# An antibody Fv against UPF0145 protein W823_26935

How do you grip a surface that is part polar helix, part loop? Our site offers a helix rich in glutamine and glutamate, beside a loop that mixes arginines with oily side chains. A binder must cover the greasy parts while repaying polar groups for the water they lose.

The site belongs to UPF0145 protein W823_26935 from Actinomycetes, possibly one domain of it. Every structure and binding effect here is computed, and none is measured.

Our target: MMGRRRIVSFMIIVTTNDIPGYRITYTFGECFGLTVRSRNIGSNLGAGFKAMAGGELKGVTQLLHDCRQEALQRLATEAQQRGANAVVAFRFETTEFGGTGIEVCAYGTAVGVEALPGTTPPA

Our starting Fv: VH: EVQLVESGPGLVKPSETLSLTCTVSRFSVRNFSQTWIRQPPGKGLEWIGGIDPRGDTYYSSWAKSRVTISVDTSKNQFSLKLSSVTAADTAVYYCARVLDSYFGPSASIDLWGQGTLVTVSS VL: DIQMTQSPSSLSASVGDRVTITCQSIKSADDISVGWYQQKPGKAPKLLIYEASNLLSGVPSRFSGSGSGTDFTLTISSLQPEDFATYYCAGYDSDTDLWTFGQGTKVEIK

Predicted structure:
């Protein structure tokens, strides 16, 4: 399947305060996306921790990666709903939630941006 | 707070062209894909077509020969023209905004205008 | 073009009931993006669920969606008076940029 991507994300998300080649034209304010995962997943982490000195917990790494992607997707959707096409100063925060789970929060400033003359949008 | 508003004649004669404008506020038509959907009275929703931020247009198979969708970024508007109308084109017409997925090639229609009834009658 | 076959066409239910509406697609969940929309008489549709299972911000948690293979489901866990409406699924095919709505399901008070 070698079709063009016609509806790809037009959202730009960066950890910097600006985007080279773009001008910020409007600020929609703070936005965030959250996900919360079961402590049973976290308990599996804890149960194996003592036995795994020095090694990567690959199943745990993949789970945490998926949590961050989910939170980031939710951040992007909220920003779009407000009318933004970019998020700047993007960050993650993680917190133990009520002893029953782990919260992952993606947050940043939702903004409108315009490409400067001669700028090609990122692929 | 209303962000998309359809406007145009509510009555169109058969064989003529139906012409509608969607006036957008609170976001830029340049930054989002836009779409038109219609609903004949008492019937379901029917997708007409759309336009993306690159200016590329897409149409349902029935619409290709009769529909033109365009955008006017200076007025923050996009429009629908449907030629050679018949009574079957009587419907409520909606303009709407499309949200993209950040990961993967997905989309959804999150913000809808209130709709405008267009009646095709002699 | 894609096809979205929605069922049932109508149903009657009481407040508090669990309601399930289904859509079938020719293409699998990997190849289409499915959303669920609510429409009340005289009003525009509202998006409830995007990408088969994600609740839009502000939508009550009693709404949920799922998709597997070619089957997609909207569930209302405990029907409320404001939920009596017509529900539509819609599929977006990224290969063609085409959209198709299901036929709709009218949820009426018993």
């Amino acid at each position: 399947m070698m079709g063009r991507r016609r509806i790809v994300s037009f959202m730009i998300i960066v950890t910097t305060n600006d985007i080279p080649g773009y001008r910020i034209t409007y600020t929609f304010g703070e936005c965030f996306g959250l996900t919360v995962r079961s402590r049973n997943i976290g308990s599996n982490l804890g149960a194996g921790f003592k036995a795994m000195a020095g090694g990567e917990l690959k199943g745990v790494t993949q789970l945490l990666h998926d949590c961050r992607q989910e939170a980031l997707q939710r951040l992007a959707t909220e920003a779009q709903q407000r009318g933004a096409n970019a998020v700047v100063a993007f960050r993650f925060e993680t917190t133990e939630f009520g002893g029953t789970g782990i919260e992952v929060c993606a947050y940043g400033t939702a903004v409108g941006v315009e490409a400067l003359p001669g700028t090609t949008p990122p692929a | 707070e209303v962000q998309l508003v359809e406007s145009g004649p509510g009555l169109v004669k058969p064989s003529e062209t139906l012409s509608l404008t969607c006036t957008v506020s609170r976001f830029s038509v340049r930054n989002f894909s836009q779409t038109w959907i219609r609903q004949p009275p008492g019937k379901g929703l029917e997708w007409i077509g759309g336009i993306d931020p690159r200016g590329d247009t897409y149409y349902s198979s029935w619409a290709k020969s009769r529909v033109t969708i365009s955008v006017d970024t200076s007025k923050n508007q996009f429009s629908l023209k449907l030629s050679s109308v018949t009574a079957a084109d009587t419907a409520v017409y909606y303009c709407a905004r499309v949200l993209d997925s950040y990961f993967g090639p997905s989309a959804s229609i999150d913000l809808w205008g209130q709709g405008t009834l267009v009646t095709v009658s002699s | 073009d894609i096809q979205m076959t929605q069922s049932p066409s109508s149903l009657s239910a009481s407040v508090g009931d669990r309601v399930t509406i289904t859509c079938q697609s020719i293409k699998s969940a990997d190849d289409i993006s499915v959303g669920w929309y609510q429409q009340k008489p005289g009003k525009a549709p509202k998006l409830l669920i995007y990408e088969a299972s994600n609740l839009l911000s502000g939508v009550p948690s009693r709404f949920s969606g799922s998709g597997s293979g070619t089957d997609f489901t909207l569930t209302i866990s405990s029907l409320q008076p404001e939920d009596f409406a017509t529900y539509y699924c819609a599929g977006y095919d990224s290969d063609t940029d085409l959209w198709t709505f299901g036929q709709g399901t009218k949820v009426e008070i018993k």

Numbering runs sequentially along each chain. H: and L: mark the binder's heavy and light chains, and unprefixed residues are the target's. We compare each design with the parent sequence, the best so far.

## Glutamine in place of H:Asp100, leucine in place of H:Phe103

If these CDR-H3 swaps were made, binding would probably be about the same. Glutamine trades contact with Ser9 for Val8, keeping the backbone hydrogen bond to Gln80. Leucine covers Gln69 and Leu72 as phenylalanine does, and adds Gln73, so a ring seems optional. We keep the parent.

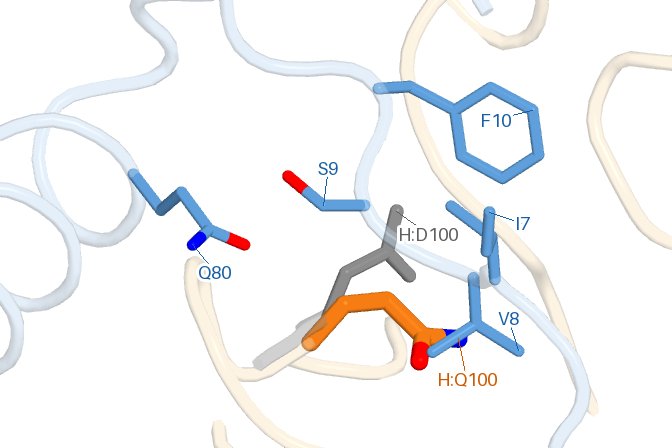
Glutamine in place of H:Asp100 near Val8, Ser9 and Gln80, with old side chain gray, new orange and target blue. These views use one predicted model apiece and draw its polar contacts as dashes; the text counts only contacts that most of the models share.

## Phenylalanine in place of H:Leu99, arginine in place of H:Pro105

If these CDR-H3 swaps are made, binding is likely to be far poorer. In the parent, leucine rests against Gln80 and Gln81, and proline grazes Ile7. The variant cannot be placed reliably. Crowding or a loosened loop might be responsible, and we take neither swap.

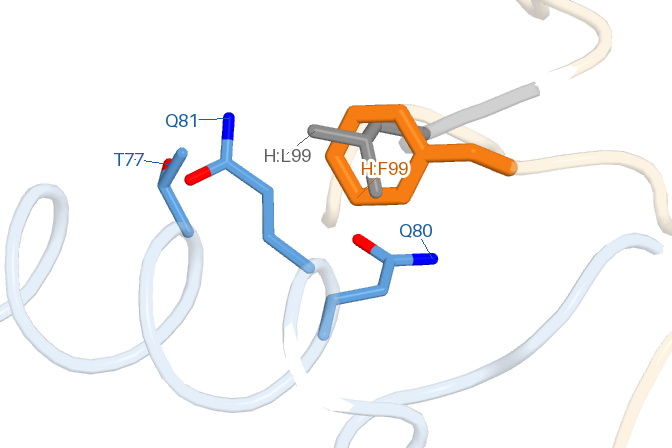
Phenylalanine in place of H:Leu99, with Thr77, Gln80 and Gln81.

## Glycine in place of H:Ser101

This CDR-H3 swap leaves the Fv a stronger predicted binder. Serine's hydrogen bond to Gln73 goes, and glycine's backbone bonds to Ser9. H:Asp52 gains Phe10, while some neighbouring contacts lapse, including H:Phe103's backbone bond to Gln73. Glycine's flexibility perhaps lets the loop settle toward the target's loop. This becomes the parent sequence.

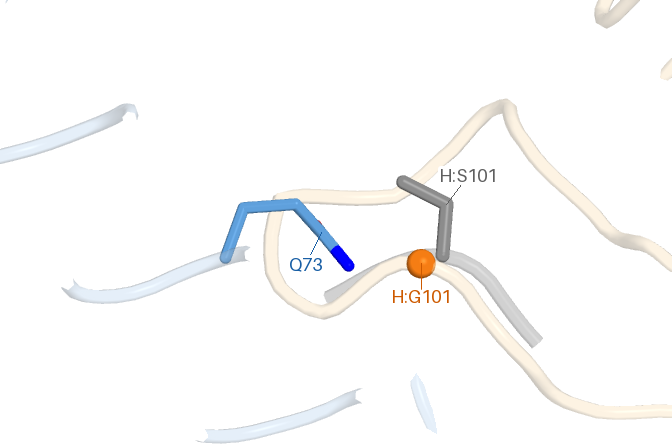
Glycine in place of H:Ser101, with Gln73.

## Arginine in place of H:Leu99, alanine in place of L:Ser94

The predicted outcome of this pair is a greatly destabilized complex. The parent's CDR-H3 leucine lies against Gln80, while its CDR-L3 serine only brushes Arg5, Arg6 and Ile7. No trustworthy arrangement emerges. A long, charged side chain may suit leucine's spot badly, but we cannot yet separate the swaps. The parent stays.

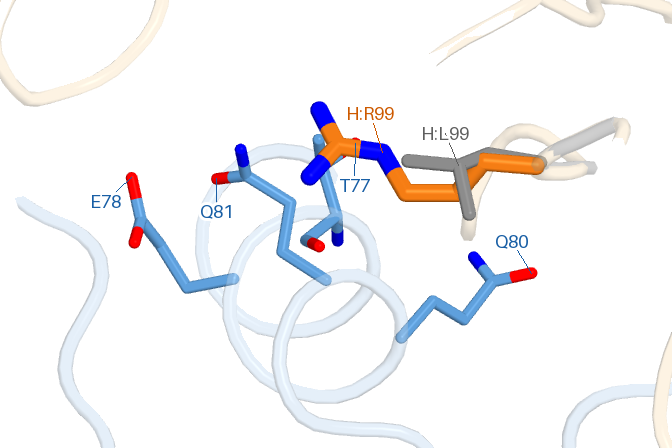
Arginine in place of H:Leu99, laid onto the parent's pose beside Thr77, Gln80 and Gln81.

## Tryptophan in place of H:Tyr102, proline in place of L:Tyr50

If both swaps were made, binding would probably be severely compromised. The CDR-H3 tyrosine nestles among Met11, Ile13, Leu72 and Ala76, and the framework tyrosine covers Thr77. The variant's position is uncertain. Tryptophan might overfill that hydrophobic patch, or proline distort the framework. We drop both.

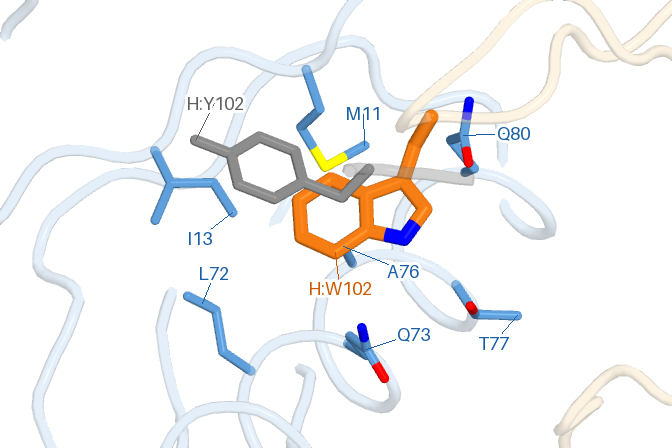
Tryptophan in place of H:Tyr102, with Met11, Ile13, Leu72 and Ala76.

## Alanine in place of H:Gly104, tyrosine in place of L:Glu51

If these swaps are made, binding is likely to be comparable. In CDR-H3, alanine skims Ile7 and Val8, where glycine has no lasting contact. In CDR-L2, tyrosine gives up glutamate's contact with Gln73. Both changes may be minor, or they may cancel. The parent stands.

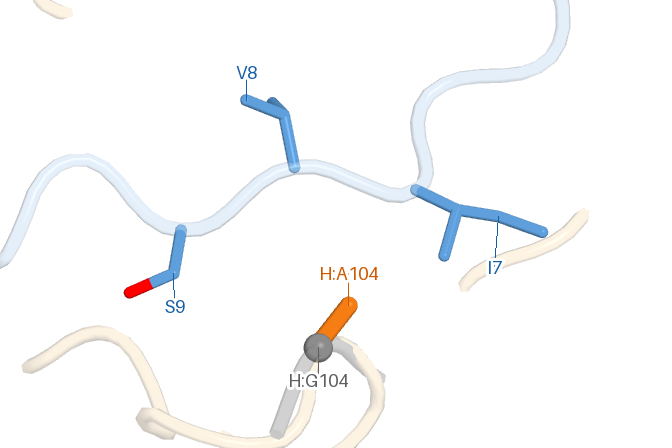
Alanine in place of H:Gly104, with Ile7, Val8 and Ser9.

## Tyrosine in place of H:Gly101

This swap leaves the Fv a much weaker predicted binder. The ring reaches Thr77, but glycine's bond to Ser9 disappears and L:Tyr50 loses Thr77. H:Asp52 lets go of Phe10, and H:Asp100 shifts its hydrogen bond from Phe10's backbone to Ser9's. Bulk here seems to unseat the neighbours, so glycine stays.

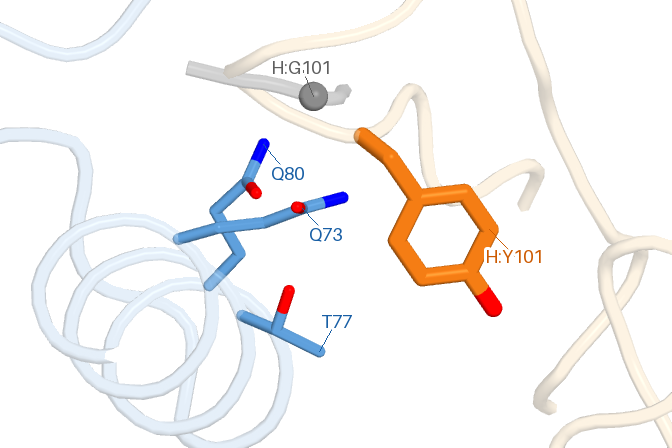
Tyrosine in place of H:Gly101, with Gln73, Thr77 and Gln80.

## Glutamate in place of H:Tyr58, glycine in place of H:Arg97

Together, these swaps are expected to destabilize the complex severely. The parent's CDR-H2 tyrosine has no persistent contact, whereas its CDR-H3 arginine leans on Gln81 and hydrogen-bonds to its backbone. The variant has no dependable placement. Losing arginine is the natural suspect, though unproven. Neither swap is kept.

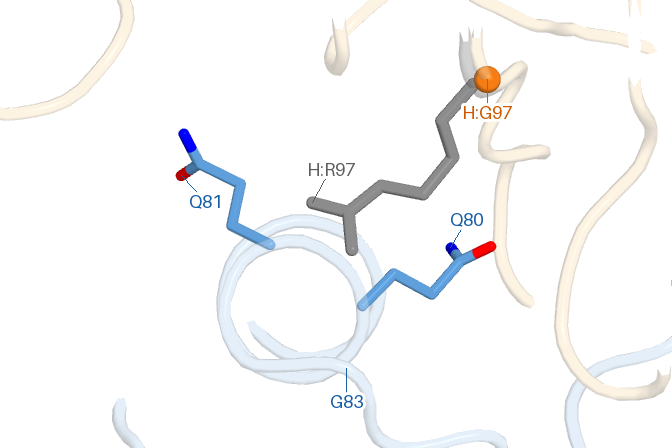
Glycine in place of H:Arg97, laid onto the parent's pose beside Gln80, Gln81 and Gly83.

## Phenylalanine in place of H:Tyr102

If this swap were made, binding would probably be badly compromised. We remove only a hydroxyl, yet the complex can no longer be modelled convincingly. Tyrosine's hydrogen bond to Gln73 uses its backbone, which phenylalanine shares, so the contacts do not explain the loss. We keep tyrosine.

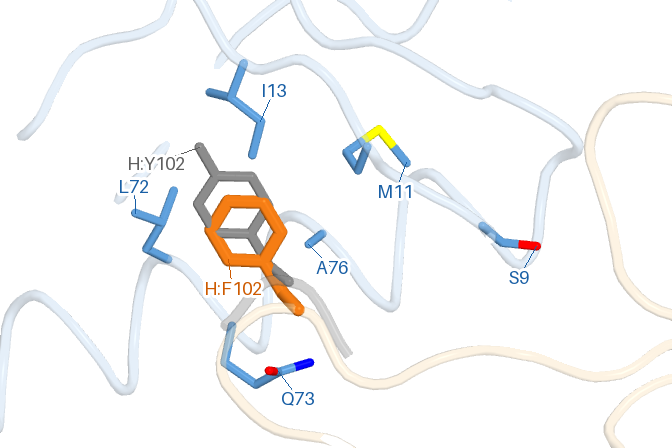
Phenylalanine in place of H:Tyr102, with Met11, Ile13, Leu72 and Ala76.

## Isoleucine in place of H:Phe103, tyrosine in place of L:Asn54

If both swaps are made, binding is likely to be better. Isoleucine retains contact with Gln69, Leu72 and Gln73, and restores the backbone bond to Gln73. In CDR-L2, asparagine's hydrogen bond to Arg74 gives way to a ring lying across Glu70, Gln73 and Arg74, whose long side chains offer carbon surface. Either swap could be helping, and both enter the parent sequence.

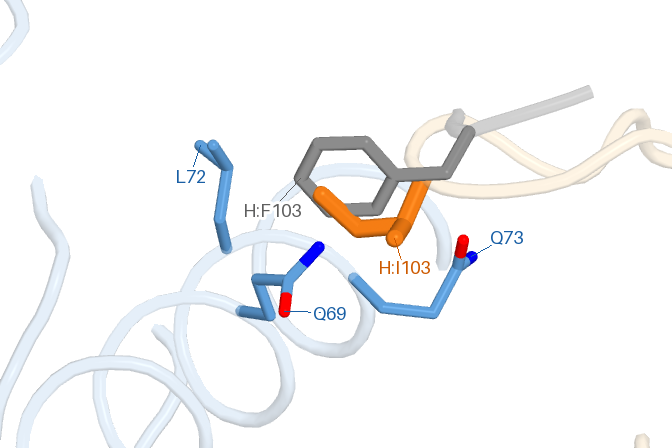
Isoleucine in place of H:Phe103, with Gln69, Leu72 and Gln73.

## Isoleucine in place of H:Leu99, arginine in place of H:Gly104

These CDR-H3 swaps leave the Fv a stronger predicted binder. Isoleucine meets Gln80 just as leucine does, and arginine, like glycine, finds no regular partner. The contacts offer no explanation, though either swap might favor a useful loop shape. We carry both forward.

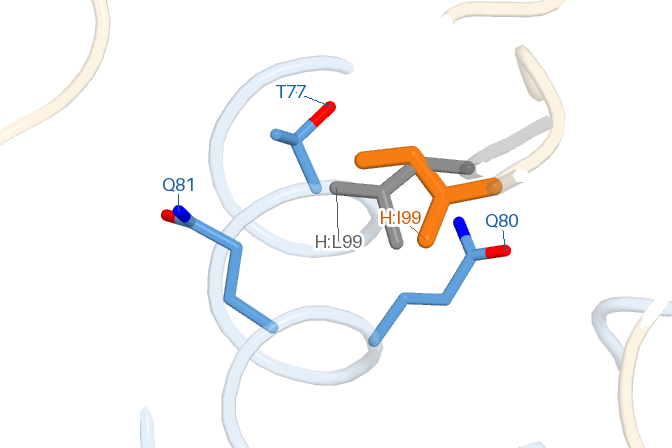
Isoleucine in place of H:Leu99, with Thr77, Gln80 and Gln81.

## Alanine in place of L:Ser94

The predicted outcome of this swap alone is an essentially unchanged complex. Neither side chain holds on to the target. That points to arginine at H:99 as the likelier culprit in the earlier pairing, although the parent has since changed. Serine stays.

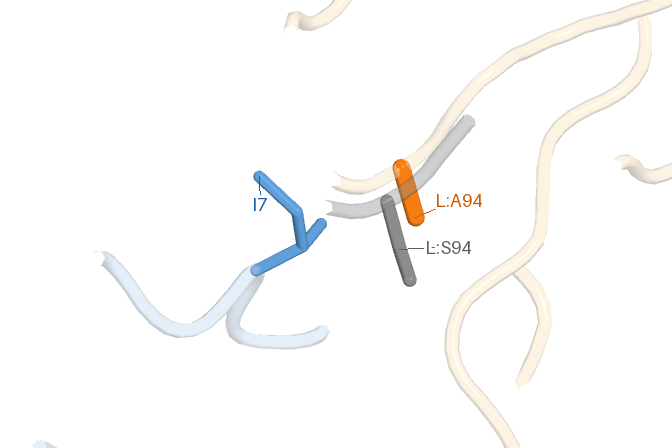
Alanine in place of L:Ser94, with Ile7.

## Serine in place of L:Asp95

If this CDR-L3 swap were made, binding would probably be largely untouched. Aspartate has no stable contact, and serine merely grazes Ile7. Despite the target loop's arginines, this negative charge seems to contribute little. The parent stands.

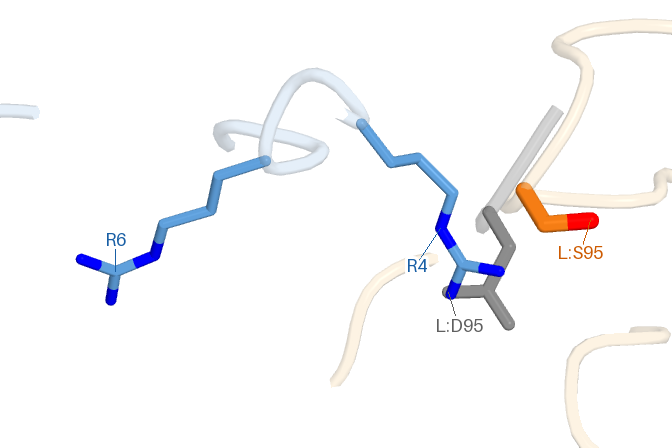
Serine in place of L:Asp95, with Arg4 and Arg6.

## Leucine in place of H:Asn31, methionine in place of H:Tyr102

If these swaps are made, binding is likely to be far poorer. In CDR-H1, leucine touches Tyr26 and Asn85 but loses asparagine's hydrogen bond to Asn85. Methionine keeps tyrosine's contacts, and new hydrogen bonds form nearby, to Met11 and Thr77. However, H:Asp52, H:Pro53 and H:Arg54 all release Phe10, which may outweigh those gains. We cannot apportion the loss, and keep neither swap.

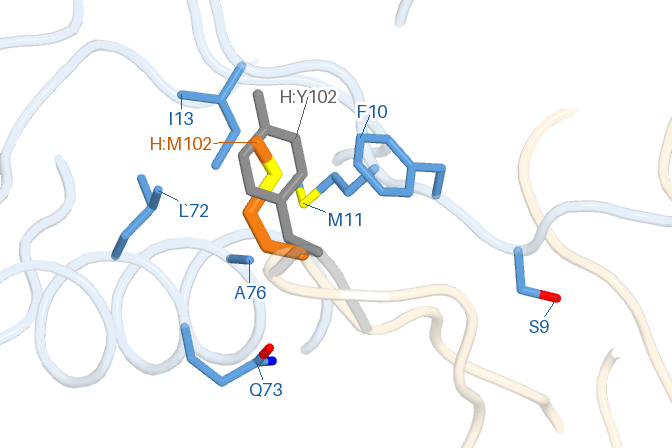
Methionine in place of H:Tyr102, with Phe10, Met11, Ile13, Leu72 and Ala76.

## Proline in place of H:Asn31

This swap leaves the Fv a weaker predicted binder. Proline touches Asn85 but, like leucine, lacks the amide that bonds to it. H:Asp52 and H:Asp100 lose their holds on Phe10. Arg6 gains a salt bridge with L:Asp97, yet sits close to the like-charged H:Arg54. The amide plausibly helps align this edge of the interface, so asparagine stays.

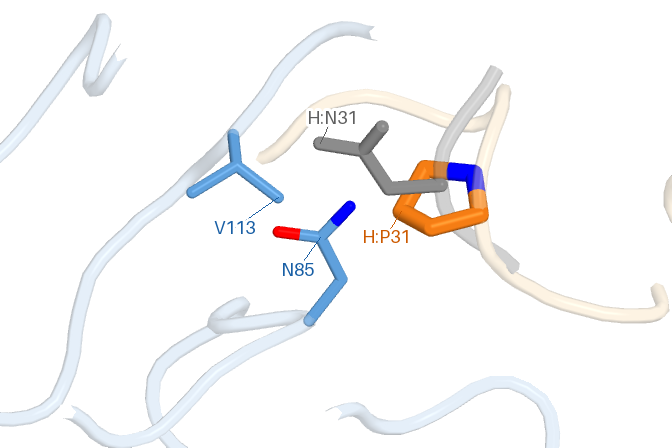
Proline in place of H:Asn31, with Asn85 and Val113.

## What this target wants

Our best design carries isoleucine in place of H:Leu99, glycine in place of H:Ser101, isoleucine in place of H:Phe103, arginine in place of H:Gly104 and tyrosine in place of L:Asn54. Its modelled interface is confident, and its predicted binding far exceeds the start's.

Its sequence: VH: EVQLVESGPGLVKPSETLSLTCTVSRFSVRNFSQTWIRQPPGKGLEWIGGIDPRGDTYYSSWAKSRVTISVDTSKNQFSLKLSSVTAADTAVYYCARVIDGYIRPSASIDLWGQGTLVTVSS VL: DIQMTQSPSSLSASVGDRVTITCQSIKSADDISVGWYQQKPGKAPKLLIYEASYLLSGVPSRFSGSGSGTDFTLTISSLQPEDFATYYCAGYDSDTDLWTFGQGTKVEIK

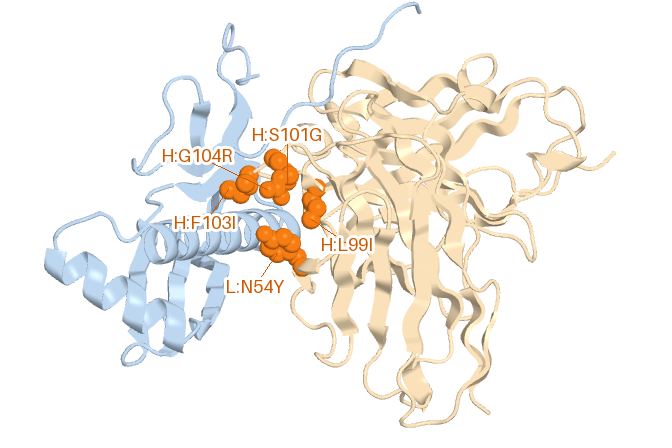
The whole final complex, target pale blue and binder pale orange, with side chains that differ from the start as orange spheres.

The predictions favor an interface centered on CDR-H3. Keep tyrosine at H:102 among Met11, Ile13, Leu72 and Ala76, and glycine at H:101 for a backbone bond to Ser9. Aliphatic side chains suit H:99, against Gln80, and H:103, against Leu72, though each isoleucine is supported only as half of a pair. The same caution applies to arginine at H:104 and tyrosine across the helix at L:54.

Around that core, the models favor asparagine at H:31 for Asn85 and CDR-H2 held against Phe10. The best design also retains H:Arg97 on Gln81, L:Tyr50 on Thr77 and a salt bridge from H:Arg30 to Glu114, none tested alone. L:94 and L:95 appear tolerant of small side chains.

The predictions argue against bulk at H:101, proline at H:31 and even a conservative change at H:102. Less certainly, they warn against a ring or a positive charge at H:99.